# Side-chain replacements in a minibinder against nitroreductase

## Sequences and site

Nitroreductase target: MAEQKNDEFIEPSPEEIVLFTKEHVSQMEQSDGDDVWLLAGMDHVLVHTVGRKSGRMHKVALPFWADENGHRVVVGSFAGAAKHPSWFVNLSDRRANPQLLVRVQHATYWSVPEILEGDEYTKTWSALTADRAYYANYQTRTDRQIPLIRLPETSVIASRG

Starting minibinder: MFEELKKKMLKFLFKKKGNPKLIKIFKRRFKSFEENFDRFEGMTPDERFLFFLDYFNSSAEYD

The predicted pose of the binder on its target:
């Protein structure tokens, strides 16, 4: 049997994913530095969600993309995996998550997340993939529609300084 | 190409003074990533780094 190259990208275990997520969040909570918040030249947000059953707070570090109006968009790409990322599933429970606590590099705010649909999705996806073409590649790897979520500043909490 | 990606990830992990558990996990998973490199044809080194982070940072716990 001939060896197959590239058929063995070994997905991390759920425990390993949690460890990496916690590491990035920990660095964000300890530093306002560009090396944490502009990782690989991309702006990031720290998003808090509430588990629908436990009431526990969950934290995730996400790169964001600013649309033409300066509004922050996070992308539920999960690198093209077949399942939605856990943070999207959490925030989709609007009863548990009527608004999200969002931190950016120098500020914290409350956001009522906007899951884009229809023409607004199509317009935003086209602009996103024109700017960051690798998201189109992710979409080719899965049958799910990769969600786009706008995180507007609904209520500003005092700046961190 | 992969050396710059590797450097970025190690720098990121070593900010916590060398978390040995995460470093061990990274080294194992990075080897798997390298073996699957041509699946990412056309991606820049920064895009491949973001793919790796997107995969690992995309899962938060939920209930």
């Amino acid at each position: 049997m001939a060896e197959q190259k590239n058929d063995e990208f070994i997905e991390p275990s759920p425990e390993e994913i949690v460890l990496f997520t916690k590491e990035h969040v920990s660095q964000m909570e300890q530093s306002d530095g560009d090396d944490v918040w502009l990782l690989a030249g991309m702006d990031h947000v720290l998003v808090h969600t509430v588990g629908r059953k436990s009431g526990r707070m969950h934290k995730v570090a996400l790169p964001f993309w600013a649309d033409e109006n300066g509004h922050r968009v996070v992308v539920g790409s999960f690198a093209g995996a077949a399942k939605h990322p856990s943070w999207f599933v959490n925030l989709s429970d609007r009863r548990a998550n009527p608004q999200l606590l969002v931190r950016v590099q120098h500020a914290t705010y409350w956001s009522v997340p906007e899951i884009l649909e229809g023409d607004e999705y199509t317009k935003t996806w086209s602009a996103l993939t024109a700017d960051r073409a690798y998201y189109a590649n992710y979409q080719t790897r899965t049958d799910r529609q990769i969600p786009l979520i706008r995180l507007p500043e609904t209520s500003v909490i005092a700046s961190r300084g | 190409m992969f050396e710059e990606l590797k450097k970025k990830m190690l720098k990121f992990l070593f900010k916590k003074k060398g978390n040995p558990k995460l470093i061990k996990i990274f080294k194992r998973r990075f080897k798997s990533f390298e073996e699957n490199f041509d699946r990412f044809e056309g991606m820049t080194p920064d895009e491949r780094f973001l793919f790796f982070l997107d995969y690992f940072n995309s899962s938060a716990e939920y209930d």

The site included a hydrophobic stretch of the target (F9, I10, P12) and an adjoining helix carrying both nonpolar side chains (I17, L19, F20) and polar ones (E15, E16, E23, H24, Q27). Target loops around L39, F78 and S86 lay nearby. The binder comprised 63 residues, arranged as three helices and a short tail, and initially had no reliably modelled position on the target.

Nothing here was measured: every structure and every effect on binding is a computed prediction. Each candidate was made from the current lead, the best design up to that point, and compared with it.

## Positions across the three binder helices

R28K, in binder helix 2, had no appreciable effect on predicted binding. Lysine kept the positive charge with a smaller terminal group. Neither version docked convincingly, so no contacts could be compared, and the starting design remained the lead.

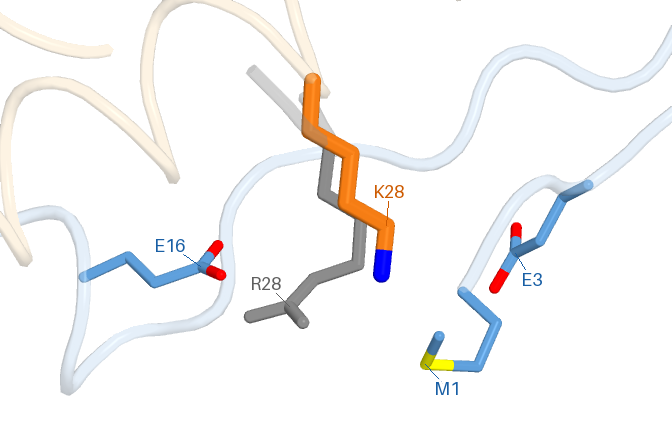
Binder R28K near target M1, E3 and E16, with the old side chain in gray, the new one in orange and target residues in blue. Throughout, dashed lines are the polar contacts of just the one model drawn; some don't hold up in repeat predictions, and the text doesn't count them.

With N57T and S59Y together in helix 3, predicted affinity decreased. The pair exchanged an amide for a branched hydroxyl side chain and a small serine for a bulky ring. Without a dependable pose, the decline could not be traced to either replacement, and both were dropped.

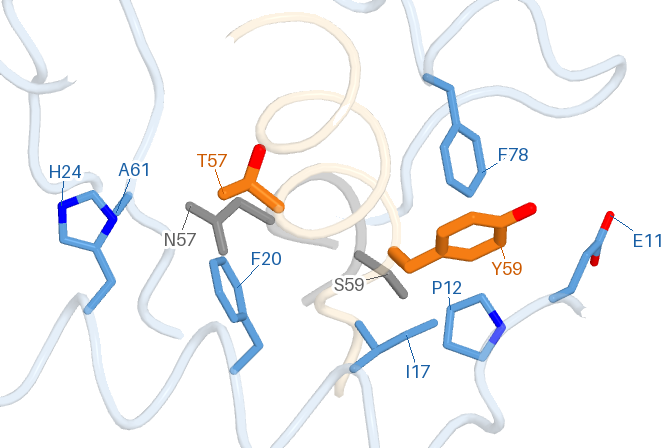
Binder N57T and S59Y with target E11, P12, I17, F20, H24, A61 and F78.

F12A in helix 1 with I25S in helix 2 was predicted to preserve the affinity of the current lead. Both removed hydrophobic bulk, but with the binder still unplaced, this said little about what either position could contribute. The pair was not retained.

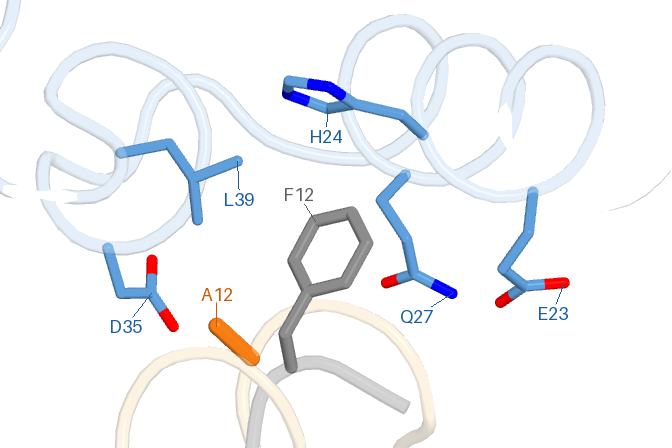
Binder F12A with target E23, H24, Q27, D35 and L39.

The computed effect of F51Y, in helix 3, was neutral. Adding a hydroxyl to the ring did not settle the binder on the target, and phenylalanine stayed.

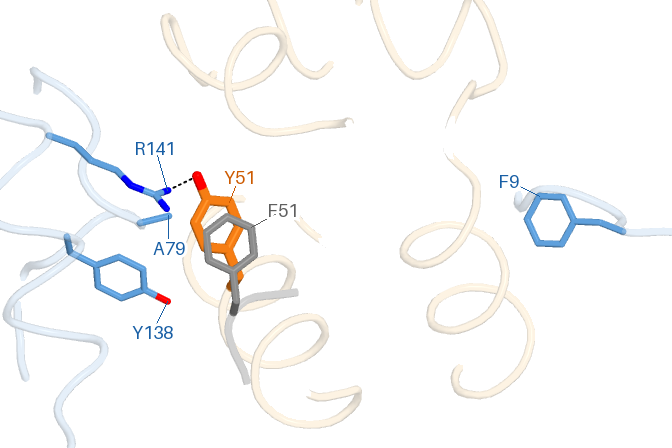
Binder F51Y with target F9, A79, Y138 and R141.

The model estimated that E35D, in helix 2, did not change binding. The acidic side chain became shorter, the pose remained uncertain, and the replacement was set aside.

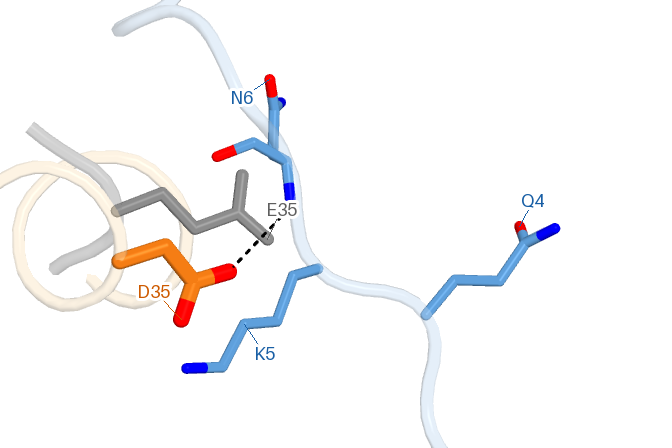
Binder E35D with target Q4, K5 and N6.

R28H rendered the binder neither more nor less potent in predicted binding. Histidine gave up most of the charge and reach of arginine, but there was no defined interface in which to judge that loss. The starting design was kept.

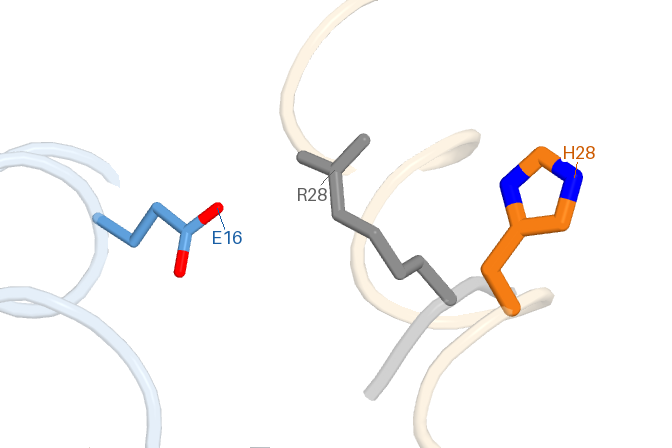
Binder R28H near target E16.

## The binder surface around target F9 and F20

L13Y, in helix 1, greatly improved predicted binding. The binder now adopted a credible pose, with the tyrosine resting against target F20. An aromatic ring offers a broader, flatter surface than leucine, and its fit against the target ring plausibly helped fix the binder's orientation. This candidate became the current lead.

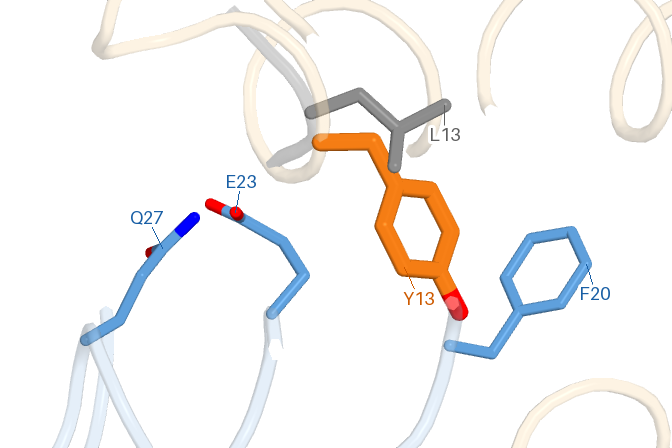
Binder L13Y with target F20, E23 and Q27.

With S32Q in helix 2 and E61G in the tail, computed affinity increased. Binder S32 had hydrogen-bonded to the backbone of target E8, whereas glutamine only grazed target F9 and I10. Binder E61 had brushed target H58 and S86, and the glycine replacing it formed a backbone hydrogen bond to target N90.

Elsewhere, binder R29 gained a hydrogen bond to the target E11 backbone, binder N57 gained one to target T21, and binder F40 met target F9. Binder Y62 lost its packing against target S86 and V89. Glycine's flexibility may have let the tail settle closer, although the two replacements were not separated. Both were carried forward.

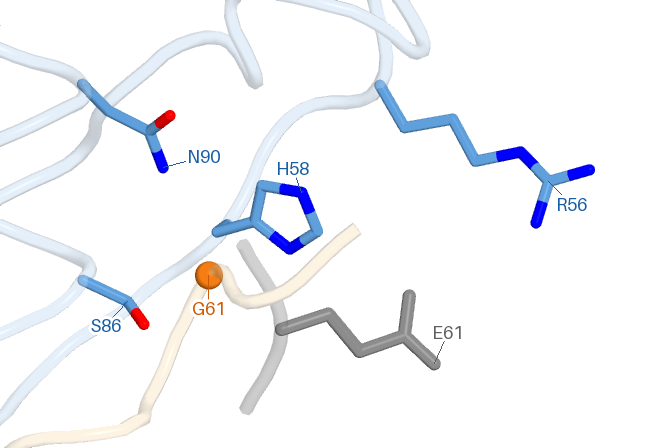
Binder E61G with target R56, H58, S86 and N90.

L10K in helix 1 with I25A in helix 2 was predicted to enhance affinity relative to the current lead. Binder position 10 had no persistent target contact before or after. Binder I25 had lain against target E16 and F20, and alanine retained only F20.

In the tail, binder A60 gained packing against target T21 and a backbone hydrogen bond to target S86. Binder R29 lost its bond to target E11, while binder N36 and D54 lost packing against target F9 and S77, respectively. A smaller residue facing target F20 may have let the binder reseat, but a contribution from the lysine could not be excluded. Both entered the lead.

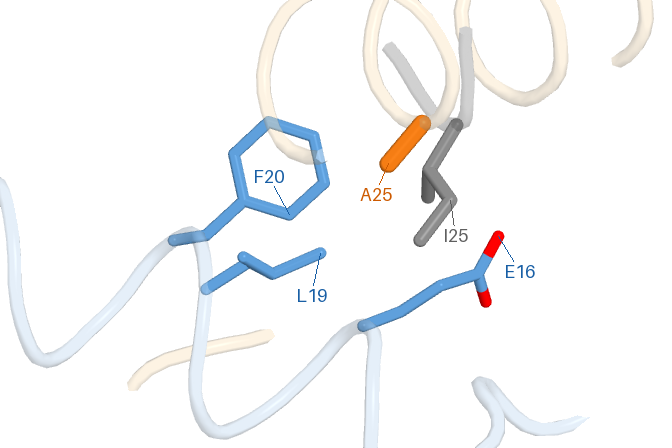
Binder I25A with target E16, L19 and F20.

The predicted effect of Y13Q in helix 1 with F37H in helix 2 was a large reduction in binding. In the current lead, binder Y13 lay against target F20 and E23, while glutamine held no steady contact. Binder position 37 had no lasting contact in either form. Nearby, binder F12 parted from target L39, and binder K15 from target Q27. Loss of the tyrosine ring was the likelier cause, though the histidine could have disturbed the binder's own packing. The pair was discarded.

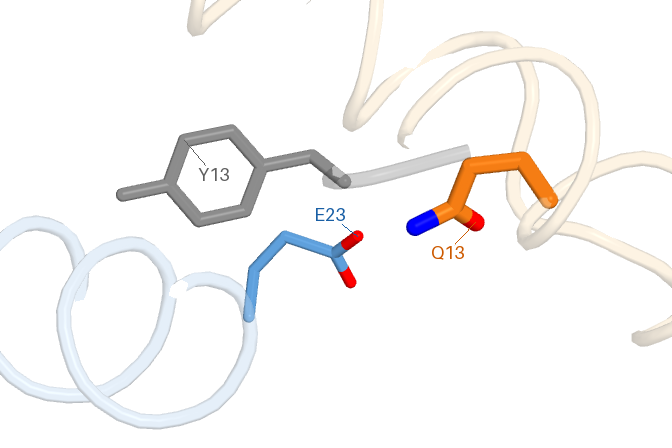
Binder Y13Q near target E23, with the earlier binder superimposed on the new pose.

The model estimated that Y13N alone sharply diminished binding. Asparagine no longer reached target F20 and only skimmed target E23. Binder K15 again released target Q27 and also lost its salt bridge to target D35, while binder R29 picked up target I10. This isolated replacement suggested that the aromatic ring both covered target F20 and held the neighbouring binder loop in place. Tyrosine was retained.

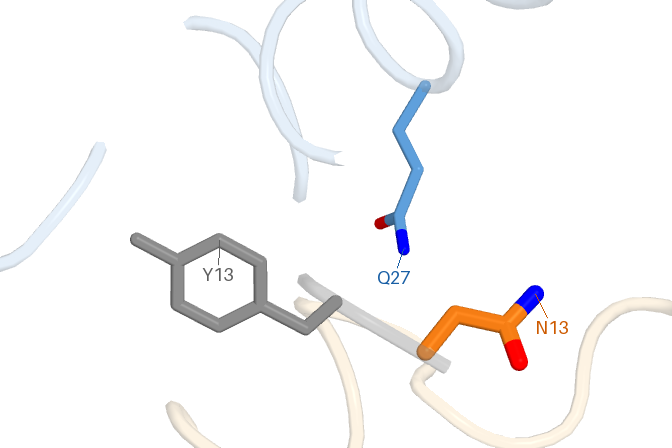
Binder Y13N near target Q27, with the earlier binder superimposed on the new pose.

## Helix 3 and the far end of helix 2

F56V, in helix 3, rendered the binder more potent in predicted binding. Phenylalanine had contacted target P12, E16, I17 and F20. Valine touched only F20, while binder A25 gained packing against target E16. The large ring may have been crowding the target helix, so that a compact hydrophobic residue allowed a better fit despite touching less. This candidate became the current lead.

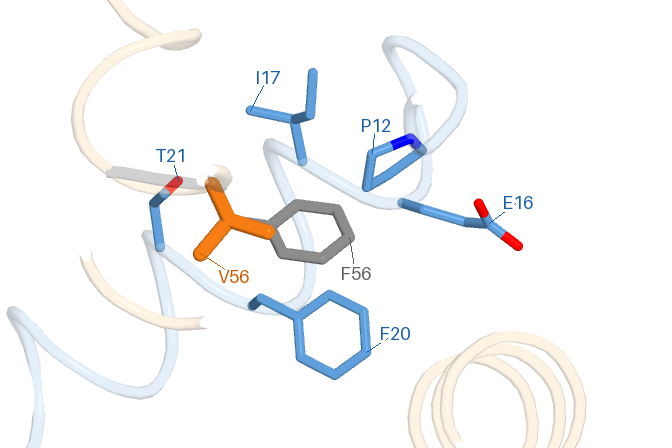
Binder F56V with target P12, E16, I17, F20 and T21.

R39F, in helix 2, had no clear effect on computed binding. Binder R39 had packed against target F9 and R141, placing two positive charges close together. Phenylalanine removed that pairing and stayed against target R141, but left target F9. The benefit and cost may have cancelled, and the lead was unchanged.

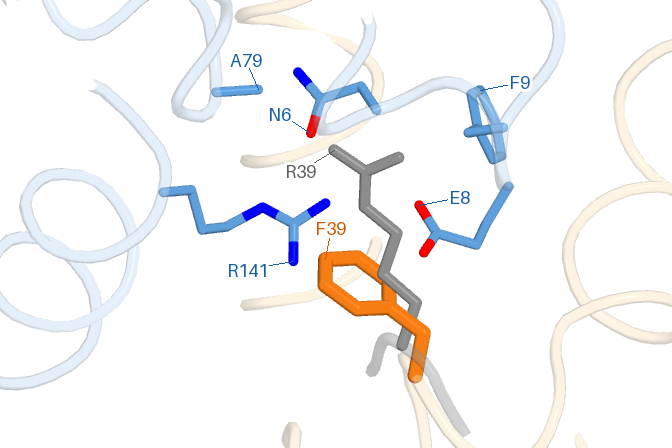
Binder R39F with target N6, E8, F9, A79 and R141.

The N36V variant, also altered in helix 2, showed a steep decrease in predicted affinity. Binder N36 had rested against target K5, whereas valine made only glancing contact with target A79 and R141. The distant salt bridge between binder K21 and target E15 also disappeared. A branched, nonpolar residue may suit this helical position beside a polar edge poorly, but the contacts did not fully explain so large a loss. Asparagine stayed.

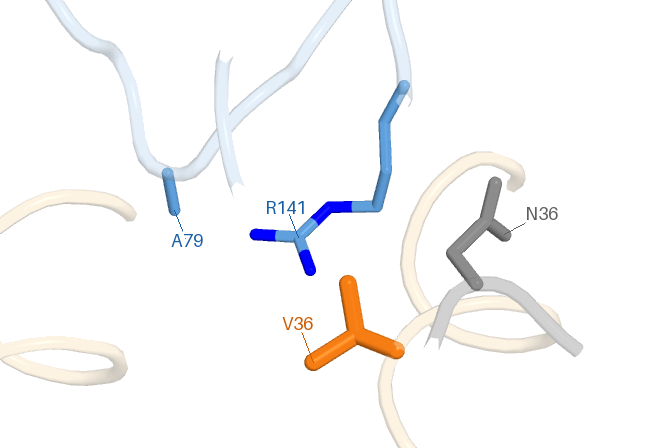
Binder N36V with target A79 and R141, with the earlier binder superimposed on the new pose.

## The target's acidic helix and the loop from S77 to S86

L22A in helix 2 with Y62R in the tail was predicted to reduce affinity greatly. Binder L22 had covered target L19, F20 and E23, and alanine lost F20. Binder Y62 had nestled against target F78, K83, P85 and S86 and hydrogen-bonded to the backbone of target H84 and S86. Arginine merely brushed target H58 and S86.

The binder also shifted, with its F12 losing target L39 and a backbone bond to target Q27, and its Y13 losing target E23. Each replacement removed packing from a different patch, so either could have driven the loss. Neither was kept.

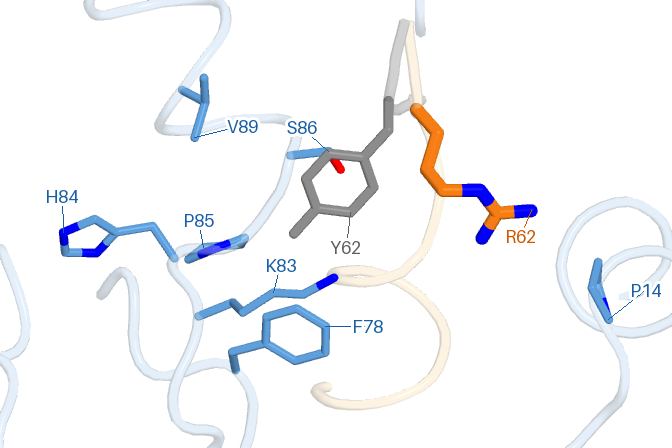
Binder Y62R with target P14, F78, K83, H84, P85, S86 and V89.

Judged against the current lead, the computed effect of R28H in helix 2 with F52V in helix 3 was a marked reduction in binding. Binder R28 had formed a salt bridge with target E16, and binder F52 had packed against target F20. Neither new residue maintained a target contact. The binder moved, bringing its N19 to target Q27 and its K21 to target E23 while pulling its F12 from target H24 and Q27.

R28H had been neutral earlier, but in a binder with no settled pose, so that result could not assign this loss to F52V. The pair was rejected.

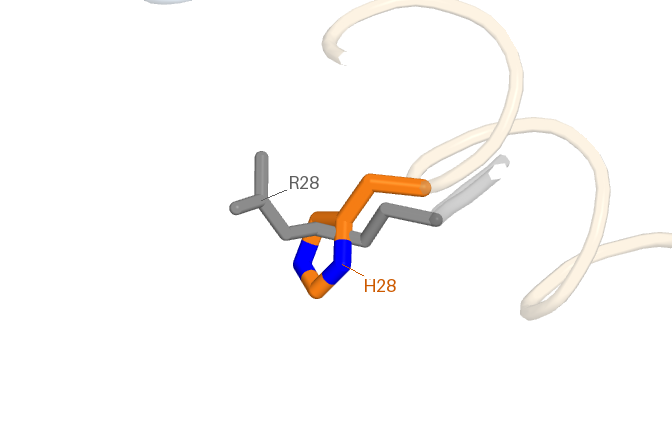
Binder R28H, with the earlier binder superimposed on the new pose and no target residue close enough to be drawn.

The model estimated that K21E in helix 2 with D54I in helix 3 severely diminished binding. No reliable pose remained. Binder K21 had paired with target E15 and lain against target L19. Binder D54 had hydrogen-bonded to target S77 and the backbone of target F78 and A79. Glutamate would set like charges together, and isoleucine cannot form side-chain hydrogen bonds. Either could account for the result, and both were discarded.

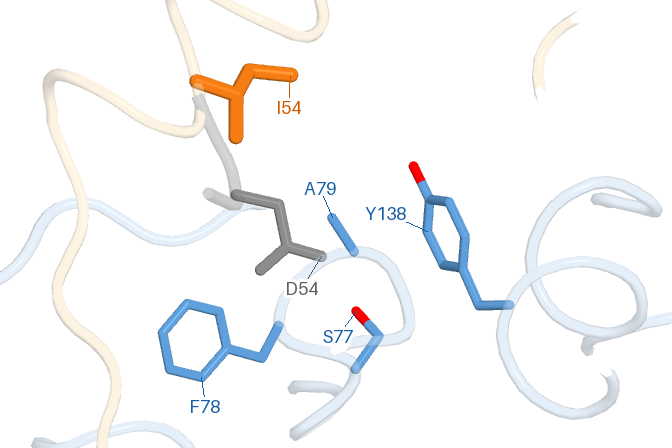
Binder D54I with target S77, F78, A79 and Y138, with the variant superimposed on the earlier design's pose.

## The surface around target Q27, L39 and R141

K15G, in the loop after helix 1, rendered the binder far less potent in predicted binding. Lysine had packed against and hydrogen-bonded to target Q27 and formed a salt bridge with target D35. Glycine kept none of this, and binder K21 also lost its bridge to target E15. New packing of binder F37 against target E8 and F9, and of binder V56 against target T21, did not compensate. The long, charged side chain appeared to secure this edge, and glycine may also have loosened the loop. Lysine was retained.

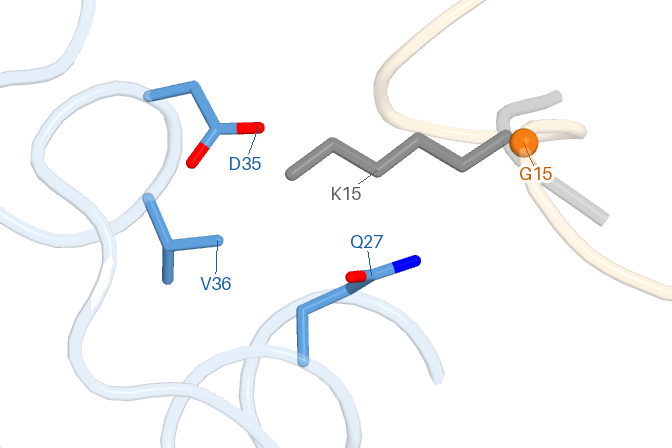
Binder K15G with target Q27, D35 and V36.

R39L in helix 2 with L53K in helix 3 weakened predicted binding. Leucine at binder position 39 kept contact with target F9, removed the charge pairing with target R141 and made a backbone hydrogen bond to that residue. Binder L53 had touched only target L39. Lysine also reached target H24 and H44, hydrogen-bonding to H24 and the target A61 backbone.

However, binder N57 lost its bond to target H24 while gaining packing against target V60. Binder A60 left target T21, and the bridge from binder K21 to target E15 broke. The lysine may have buried a charge and competed with binder N57, though its effect was not isolated. The pair was not adopted.

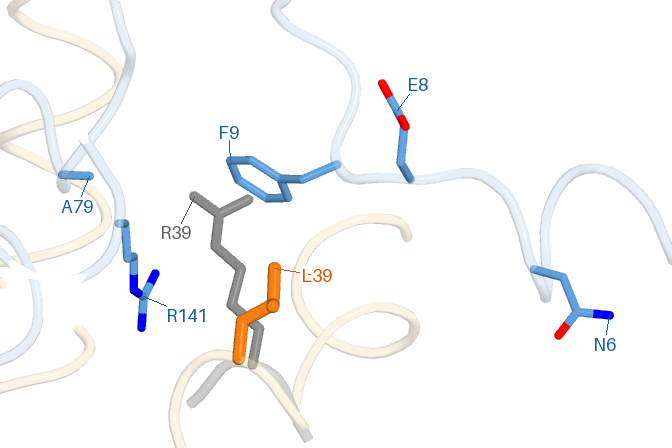
Binder R39L with target N6, E8, F9, A79 and R141.

## The assembled interface

The best design overall was the F56V candidate, which carried L10K, L13Y, I25A, S32Q, F56V and E61G. It had a confidently modelled interface and was predicted to bind far better than the starting design.

Final minibinder: MFEELKKKMKKFYFKKKGNPKLIKAFKRRFKQFEENFDRFEGMTPDERFLFFLDYVNSSAGYD

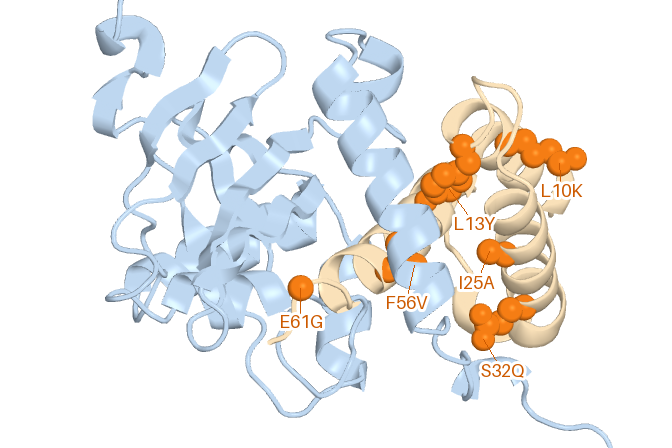
The final complex, with the target in pale blue, the binder in pale orange and side chains that differ from the start as orange spheres.

## What the target wants from a binder

The predictions favored a fitted hydrophobic surface around target F20, formed by binder Y13, L22, A25, F26, F52 and V56 together with the chain of R29. Replacements made alone supported an aromatic ring at binder position 13 and a compact nonpolar residue at 56. Other modelled packing placed binder F33, F40, F51 and Y55 against target F9, and binder F12, F49 and L53 against target L39.

Around this core, the predictions favored positive binder residues facing target acids: K15 with target D35, K21 with target E15, and R28 and R29 with target E16. Binder D54 supplied hydrogen-bond acceptors to the target loop at S77 to A79. In the tail, binder G61 allowed backbone bonds to target H58 and N90, and binder Y62 laid a ring against target F78 and P85. Of these positions, only K15 was tested alone in a docked design.

The predictions disfavored amide side chains at binder position 13, glycine at 15, valine at 36 and a bulky ring at 56. With less certainty, because the replacements came in pairs, they also argued against shrinking binder L22 or F52, removing the charge or reach of K21, R28 or D54, and placing a positive charge at 53 or 62. Binder position 39 tolerated phenylalanine without predicted benefit.